How does a small protein grip a surface where greasy side chains and prolines lie between charged residues and stretches of loop? Nonpolar groups gain from being covered, while charges and backbone polar groups need a partner or access to water. That was the problem posed by a DUF1573 domain-containing protein from an uncultured Alistipes species.

The target sequence: MRRRGPLAICCAALLFAGSCGRQQTAVPEQPVAVRTVTVTDSLLLRGGSDTIRLGRLHEGERARVGLQLRNGTDRPMVMLQHELTCGCIALEYDRRPVKPSEALSMQIDFDTRGLYGWQLKLFRLLPAGAREPLRIYVEAEVE

The starting design, a helical minibinder of 69 residues: QPVFENDDEFLEAFAPLFQWLDENGAPLSLFDKLIDAYFELRRAERRGEDPEEPRRKVEEAFEEIKALM

Every structure and binding outcome here came from a prediction, not an experiment. In each round a script edited the best binder so far, the template, and the variant was compared with it.

The first round tried I35->Y + D36->I + F39->L on the binder's second helix. I35 lay against the target's V78, L80 and R95, D36 formed a salt bridge with that arginine, and F39 touched the target's Q81. The result was a large predicted loss, with no reliable binding geometry. Removing a charge pair while crowding its neighbor may have been responsible.

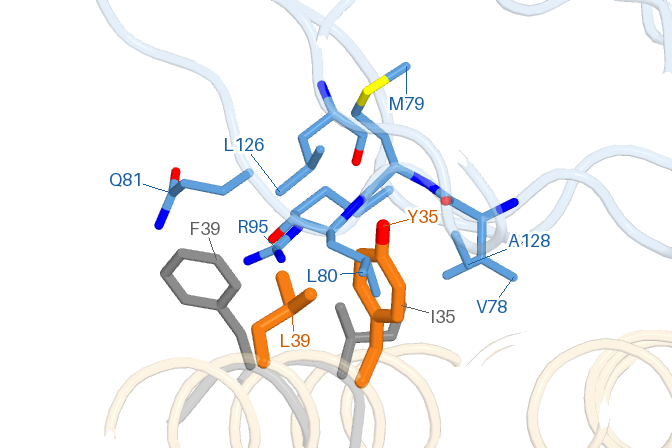
I35->Y and F39->L overlaid on the template's pose near target V78, L80, Q81 and R95, with old side chains gray, new ones orange and target residues blue. Here and below, any dashes link polar atoms that lie close in one sampled model; a bond that most other predictions lack is treated as absent in the text.

Round two made a single edit, A26->F, at a binder loop position with no lasting target contact. Predicted binding was much weaker, and the binder could not be placed with confidence. The contacts offered no explanation.

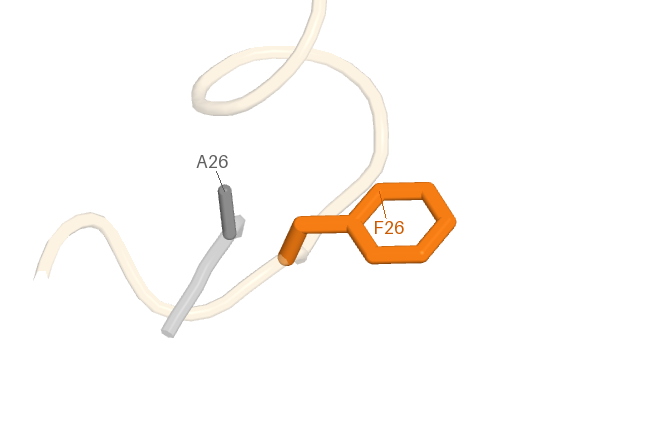
A26->F, with no target residue near enough to draw.

Next came D7->E + F31->Y + F39->L. On the binder's first helix, D7 touched the target's A128 and G129 and hydrogen bonded to the G129 backbone. F31 and F39 met the target's P97 and Q81, respectively. The calculation disfavored the combination and left its pose uncertain. Glutamate's extra carbon might have misplaced the hydrogen bond, though either other edit could have contributed.

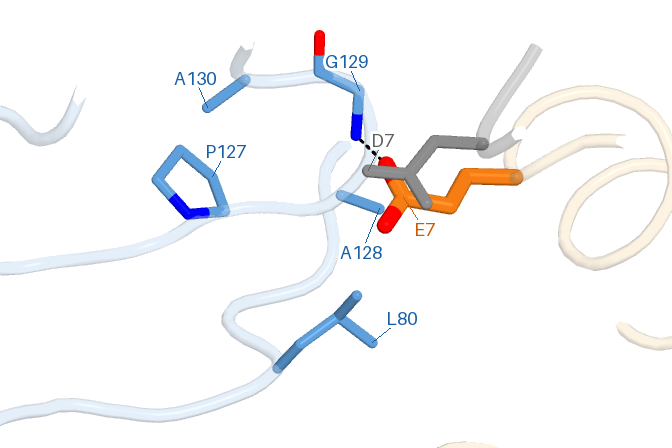
D7->E beside target L80, A128 and G129.

Round four combined D7->Q + D8->A + R42->V. Besides D7's backbone bond, this involved D8's salt bridge to the target's R75 and R42's glancing contact with target L80, L126 and A130. These edits were expected to hurt badly. No dependable pose emerged, perhaps because neighboring polar anchors were altered together.

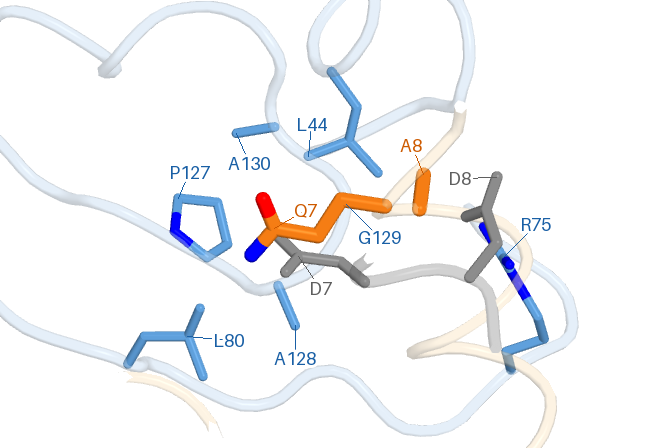
D7->Q and D8->A overlaid on the template's pose near target R75, A128 and G129.

In round five, the edits were A15->D + D22->V + R42->L. A15 rested on the target's P76, D22 paired with its K99, and R42 sat at the fringe. Predicted binding fell sharply, and the placement was unreliable. A carboxylate is a poor partner for a proline ring, and valine cannot form a salt bridge, so either could have mattered.

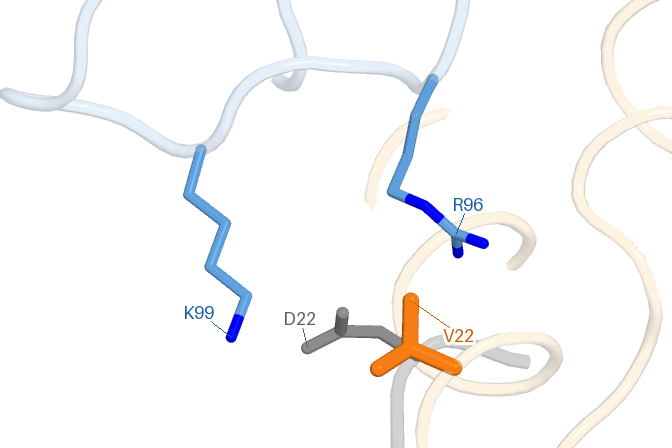
D22->V overlaid on the template's pose beside target R96 and K99.

Round six brought D8->Y + A15->I + F39->M, at the binder positions facing target R75, P76 and Q81, respectively. This gave a large predicted gain and became the template. Y8 lay against the target's R75, A128 and G129 and hydrogen bonded to the A128 backbone. I15 spanned target P76 and P97, and M39 reached target L80 as well as Q81.

Nearby, the binder's D7 picked up target L80, its F18 moved from target P76 to R96, and its D22 lost the bridge to target K99. Broader nonpolar coverage plus a backbone hydrogen bond plausibly outweighed the surrendered salt bridges, but no edit could be credited alone.

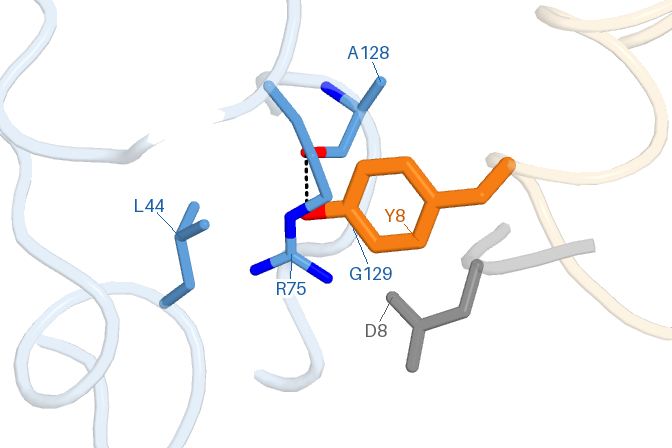
D8->Y among target L44, R75, A128 and G129.

Round seven tested R43->N, where the binder's arginine only brushed the target's Q81. Predicted binding was weaker. Asparagine kept that faint contact, but the binder's Y8 lost its hydrogen bond to target A128, suggesting an indirect effect on how the binder sat.

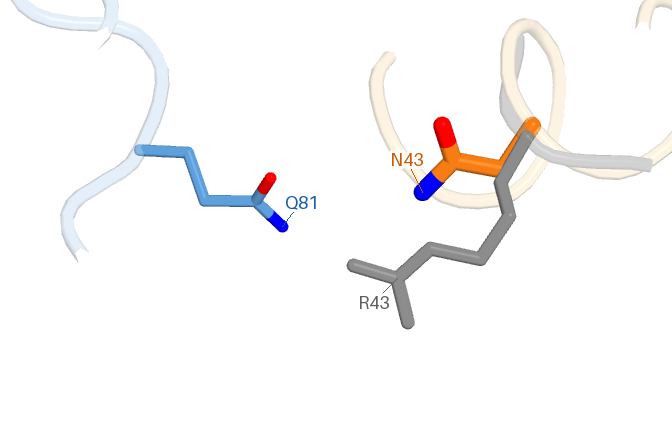
R43->N near target Q81.

Round eight made L11->W + I15->M + D22->Y along the first helix. L11 covered the target's V78 and A128, I15 covered its P76 and P97, and D22 by then paired with its R96. The calculation strongly disfavored the set and found no trustworthy pose. Tryptophan may have been too bulky for leucine's place, and tyrosine could not supply the missing charge.

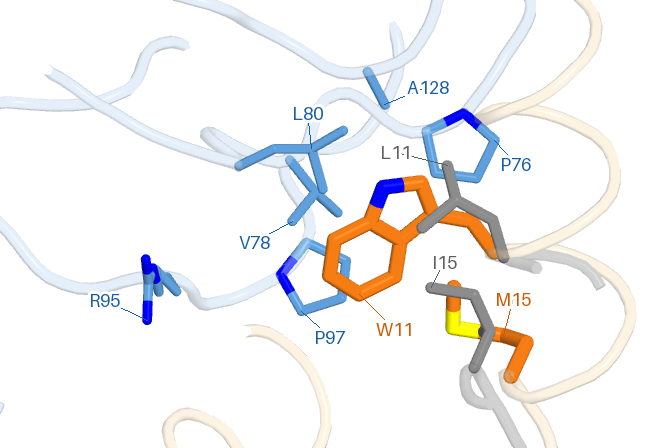
L11->W and I15->M overlaid on the template's pose near target P76, V78, P97 and A128.

Then came Y8->E + A26->K + M39->F. Y8 held the target's R75, A128 and G129, A26 had no regular partner, and M39 met target L80 and Q81. A large predicted loss followed. Neither E8 nor K26 engaged the target consistently, while F39 touched target Q81 and L126 but not L80. A negative charge apparently could not replace the tyrosine, even with an arginine nearby.

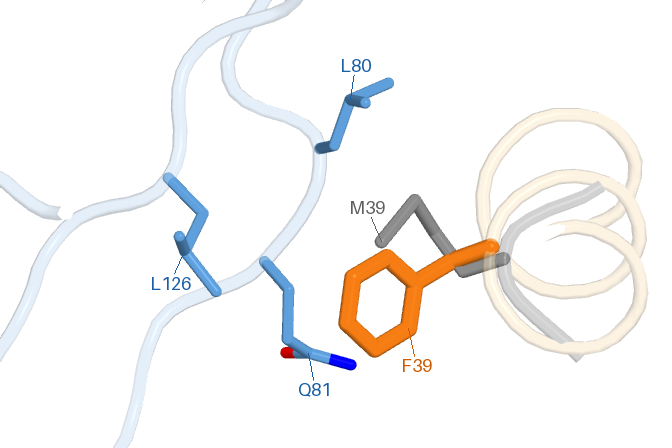
M39->F beside target L80, Q81 and L126.

Round ten tried D7->V + Y8->M + R43->D, replacing the binder residues bonded to the target backbone at G129 and A128, and the arginine grazing target Q81. The edits were predicted to diminish binding greatly. None of the new side chains held a stable contact, and the binder shifted, its L11 leaving target V78 and its I15 leaving target P97. Those backbone bonds may have helped keep the helix in register.

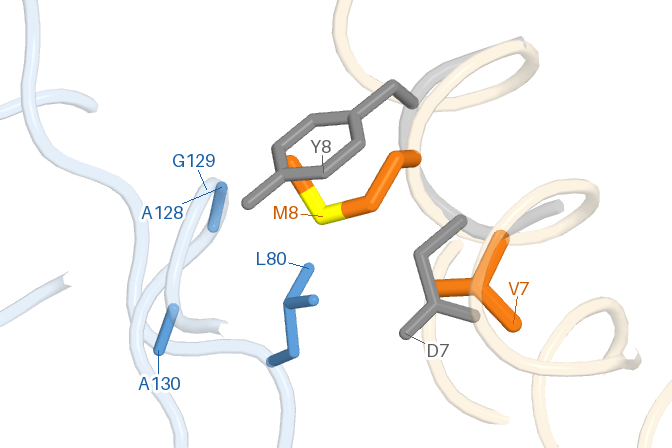
D7->V and Y8->M near target L80, A128 and G129, with the old binder overlaid on the new pose.

Round eleven combined A26->F + E52->A + E63->A, in the binder's loop and third helix, where none of the three had a persistent target contact. The calculation favored this variant, and it became the template. The new residues also stayed off the target, so contacts did not explain the gain. Reduced negative charge or altered helix stability might have contributed. A26->F alone had been strongly disfavored in the starting design, so its share was unclear.

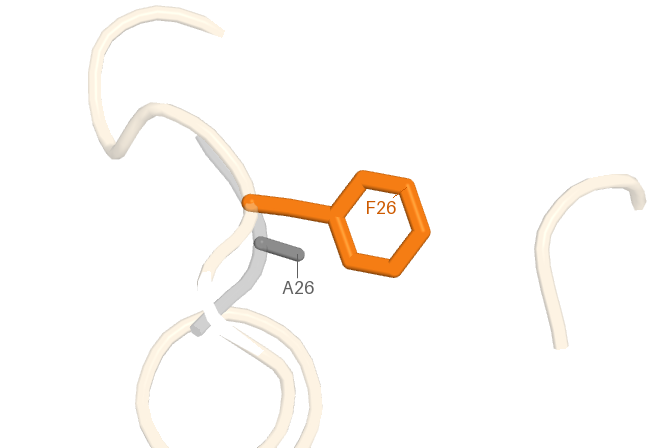
A26->F, with no target residue within drawing range.

Round twelve returned to R43->N on this template, with the arginine still barely reaching target Q81. This time the predicted loss was large. N43 made no sustained contact. So light a touch hardly accounted for the result, and arginine's charge or its role within the binder may have mattered more.

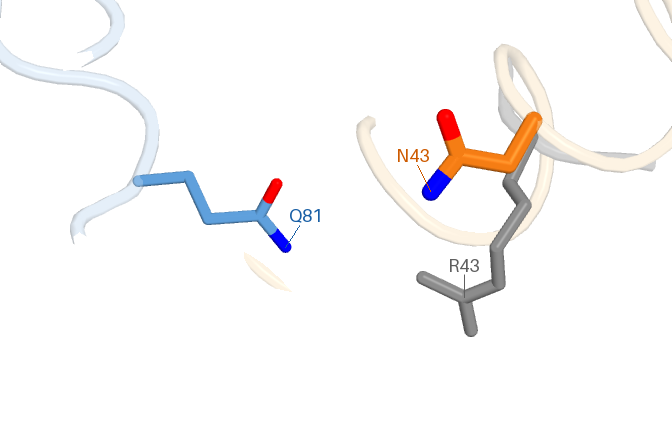
R43->N with target Q81.

Round thirteen isolated D7->A. The aspartate nestled against the target's L80, A128 and G129, with its hydrogen bond to the G129 backbone. Predicted binding was far weaker, with no convincing pose. Since the longer glutamate and glutamine had also appeared in disfavored variants, the site probably called for both a hydrogen bond acceptor and aspartate's short reach.

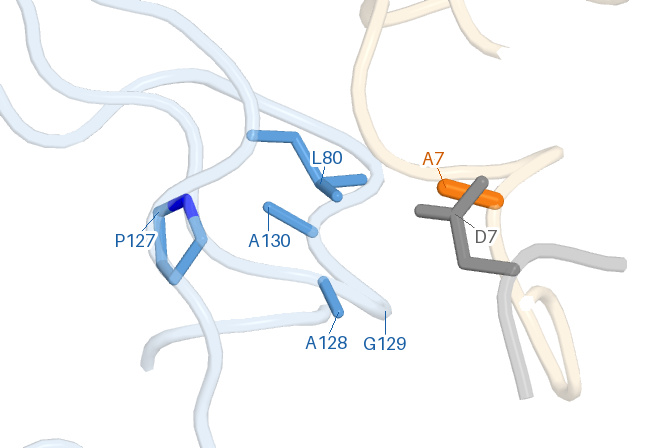
D7->A overlaid on the template's pose near target L80, A128 and G129.

Another single edit, F18->V, replaced a ring lying against the target's R96 and P97. It was expected to hurt considerably. Valine retained the proline but lost the arginine, and a new hydrogen bond from the binder's Y8 to target R75 did not compensate. The broad aromatic face likely covered what a short, branched side chain could not.

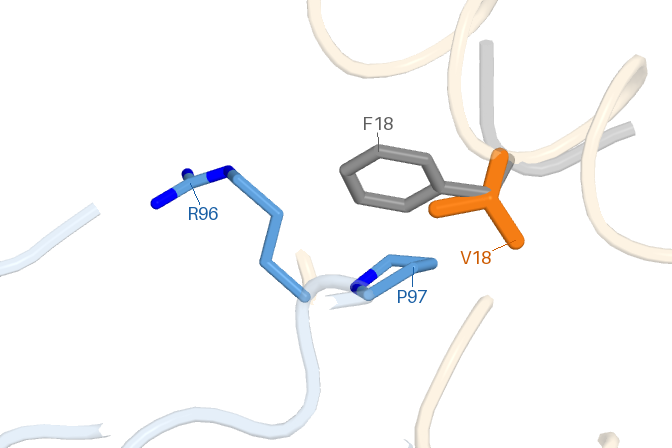
F18->V beside target R96 and P97.

Round fifteen made Y8->S + Y38->F + R42->F. Y8 touched target R75 and G129 and bonded to the A128 backbone, while Y38 skimmed target L80 and R42 skimmed target L80, L126 and A130. The outcome was a steep predicted loss and an unresolved pose. Serine offered a hydroxyl, but without tyrosine's reach or ring, which may have been part of the cost.

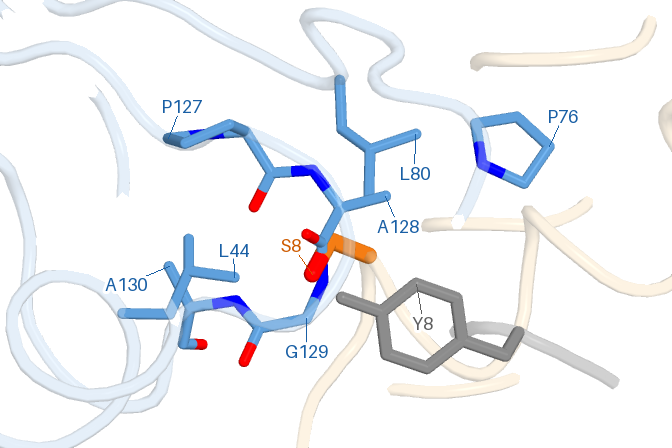
Y8->S overlaid on the template's pose near target L44, A128 and G129.

In round sixteen, L28->A shortened a side chain early in the second helix that leaned on the target's R96. The edit was predicted to boost binding and was carried into the template. A28 touched the target's D94 instead. A methyl group may have fitted this charged edge more comfortably than leucine did.

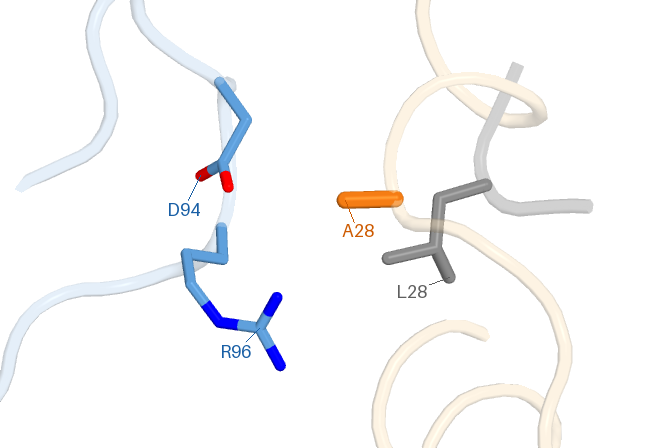
L28->A near target D94 and R96.

Round seventeen tried Y8->D + F26->L + A52->S. Only Y8 had regular target partners, namely R75, G129 and the A128 backbone. Predicted binding was much weaker, and no pose was well supported. Restoring the original aspartate probably gave up the tyrosine's packing, although the two remote edits clouded that reading.

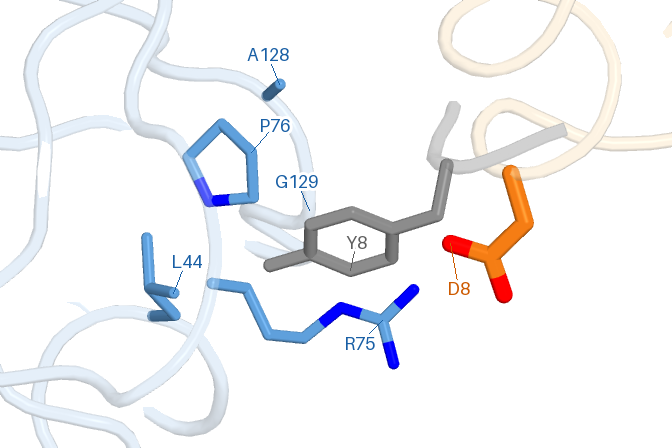
Y8->D overlaid on the template's pose near target R75, A128 and G129.

Round eighteen combined D7->S + I15->T + R42->H. D7 was bonded to target G129, I15 lay across target P76 and P97, and R42 just reached target L126 and A130. The calculation heavily disfavored them, leaving the placement in doubt. Serine may have been too short for the backbone bond, and threonine too small and polar for the prolines.

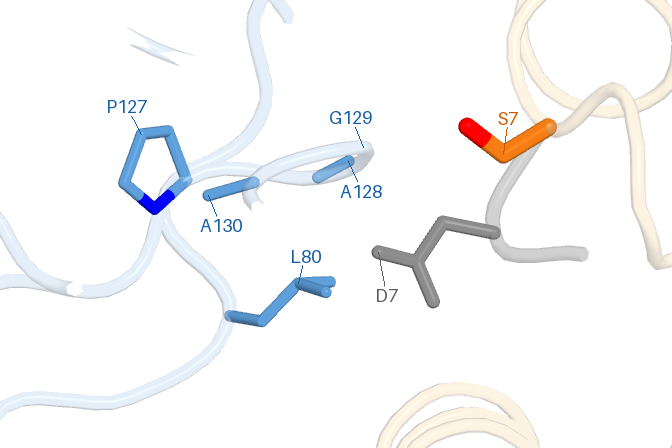
D7->S overlaid on the template's pose near target L80, A128 and G129.

Round nineteen made F18->P + M39->F + F62->K. F18 met target R96 and P97, M39 met target L80 and Q81, and F62, on the third helix, had no steady target partner. This brought a large predicted loss. P18 and K62 held no consistent contact, F39 kept only target Q81, and the binder's A28 left target D94. Proline may have distorted the first helix as well as removing the ring.

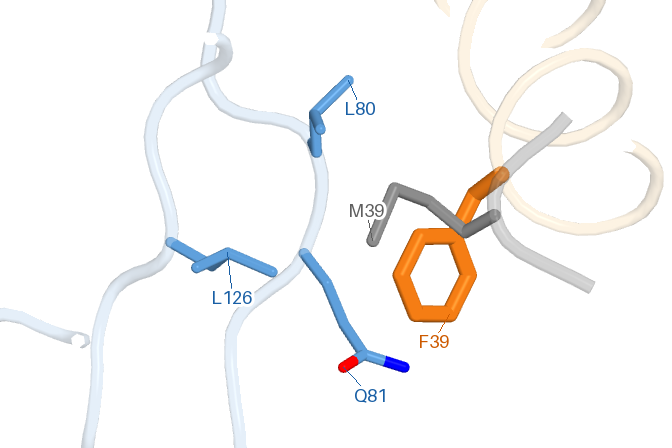
M39->F near target L80, Q81 and L126.

The best design overall was therefore the template from round sixteen, carrying D8->Y + A15->I + A26->F + L28->A + F39->M + E52->A + E63->A. Its predicted binding was far stronger than the starting design's, and its interface was modelled with confidence.

Its sequence: QPVFENDYEFLEAFIPLFQWLDENGFPASLFDKLIDAYMELRRAERRGEDPAEPRRKVEEAFAEIKALM

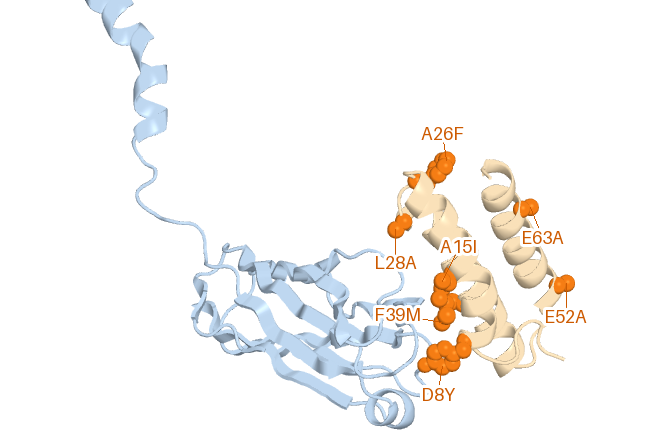
The final complex, with the target pale blue, the binder pale orange and side chains that differ from the start as orange spheres.

What did this target want? The predictions favored a nonpolar center flanked by well-placed polar groups. At one end, the binder's D7 and Y8 hydrogen bonded to the target backbone at G129 and A128, a short acceptor beside an aromatic ring. In the middle, the binder's L11, F14, I15 and F18 covered target V78, P76 and P97, with the F18 ring extending to target R96. On the second helix, I35 and the flexible M39 lay against target L80, and a small residue was preferred at binder position 28. Acidic side chains met the target's arginines, D22 pairing with R96, and D32 and D36 with R95.

The calculations argued most directly against trimming the binder's D7 or F18, or exchanging its R43 for asparagine despite that residue's slight contact. Less certainly, because the edits came in groups, they disfavored replacing Y8 or R42, putting polar side chains at position 15, adding bulk at 11 or 35, returning to phenylalanine at 39, and removing the acids that faced the target's R95 and R96.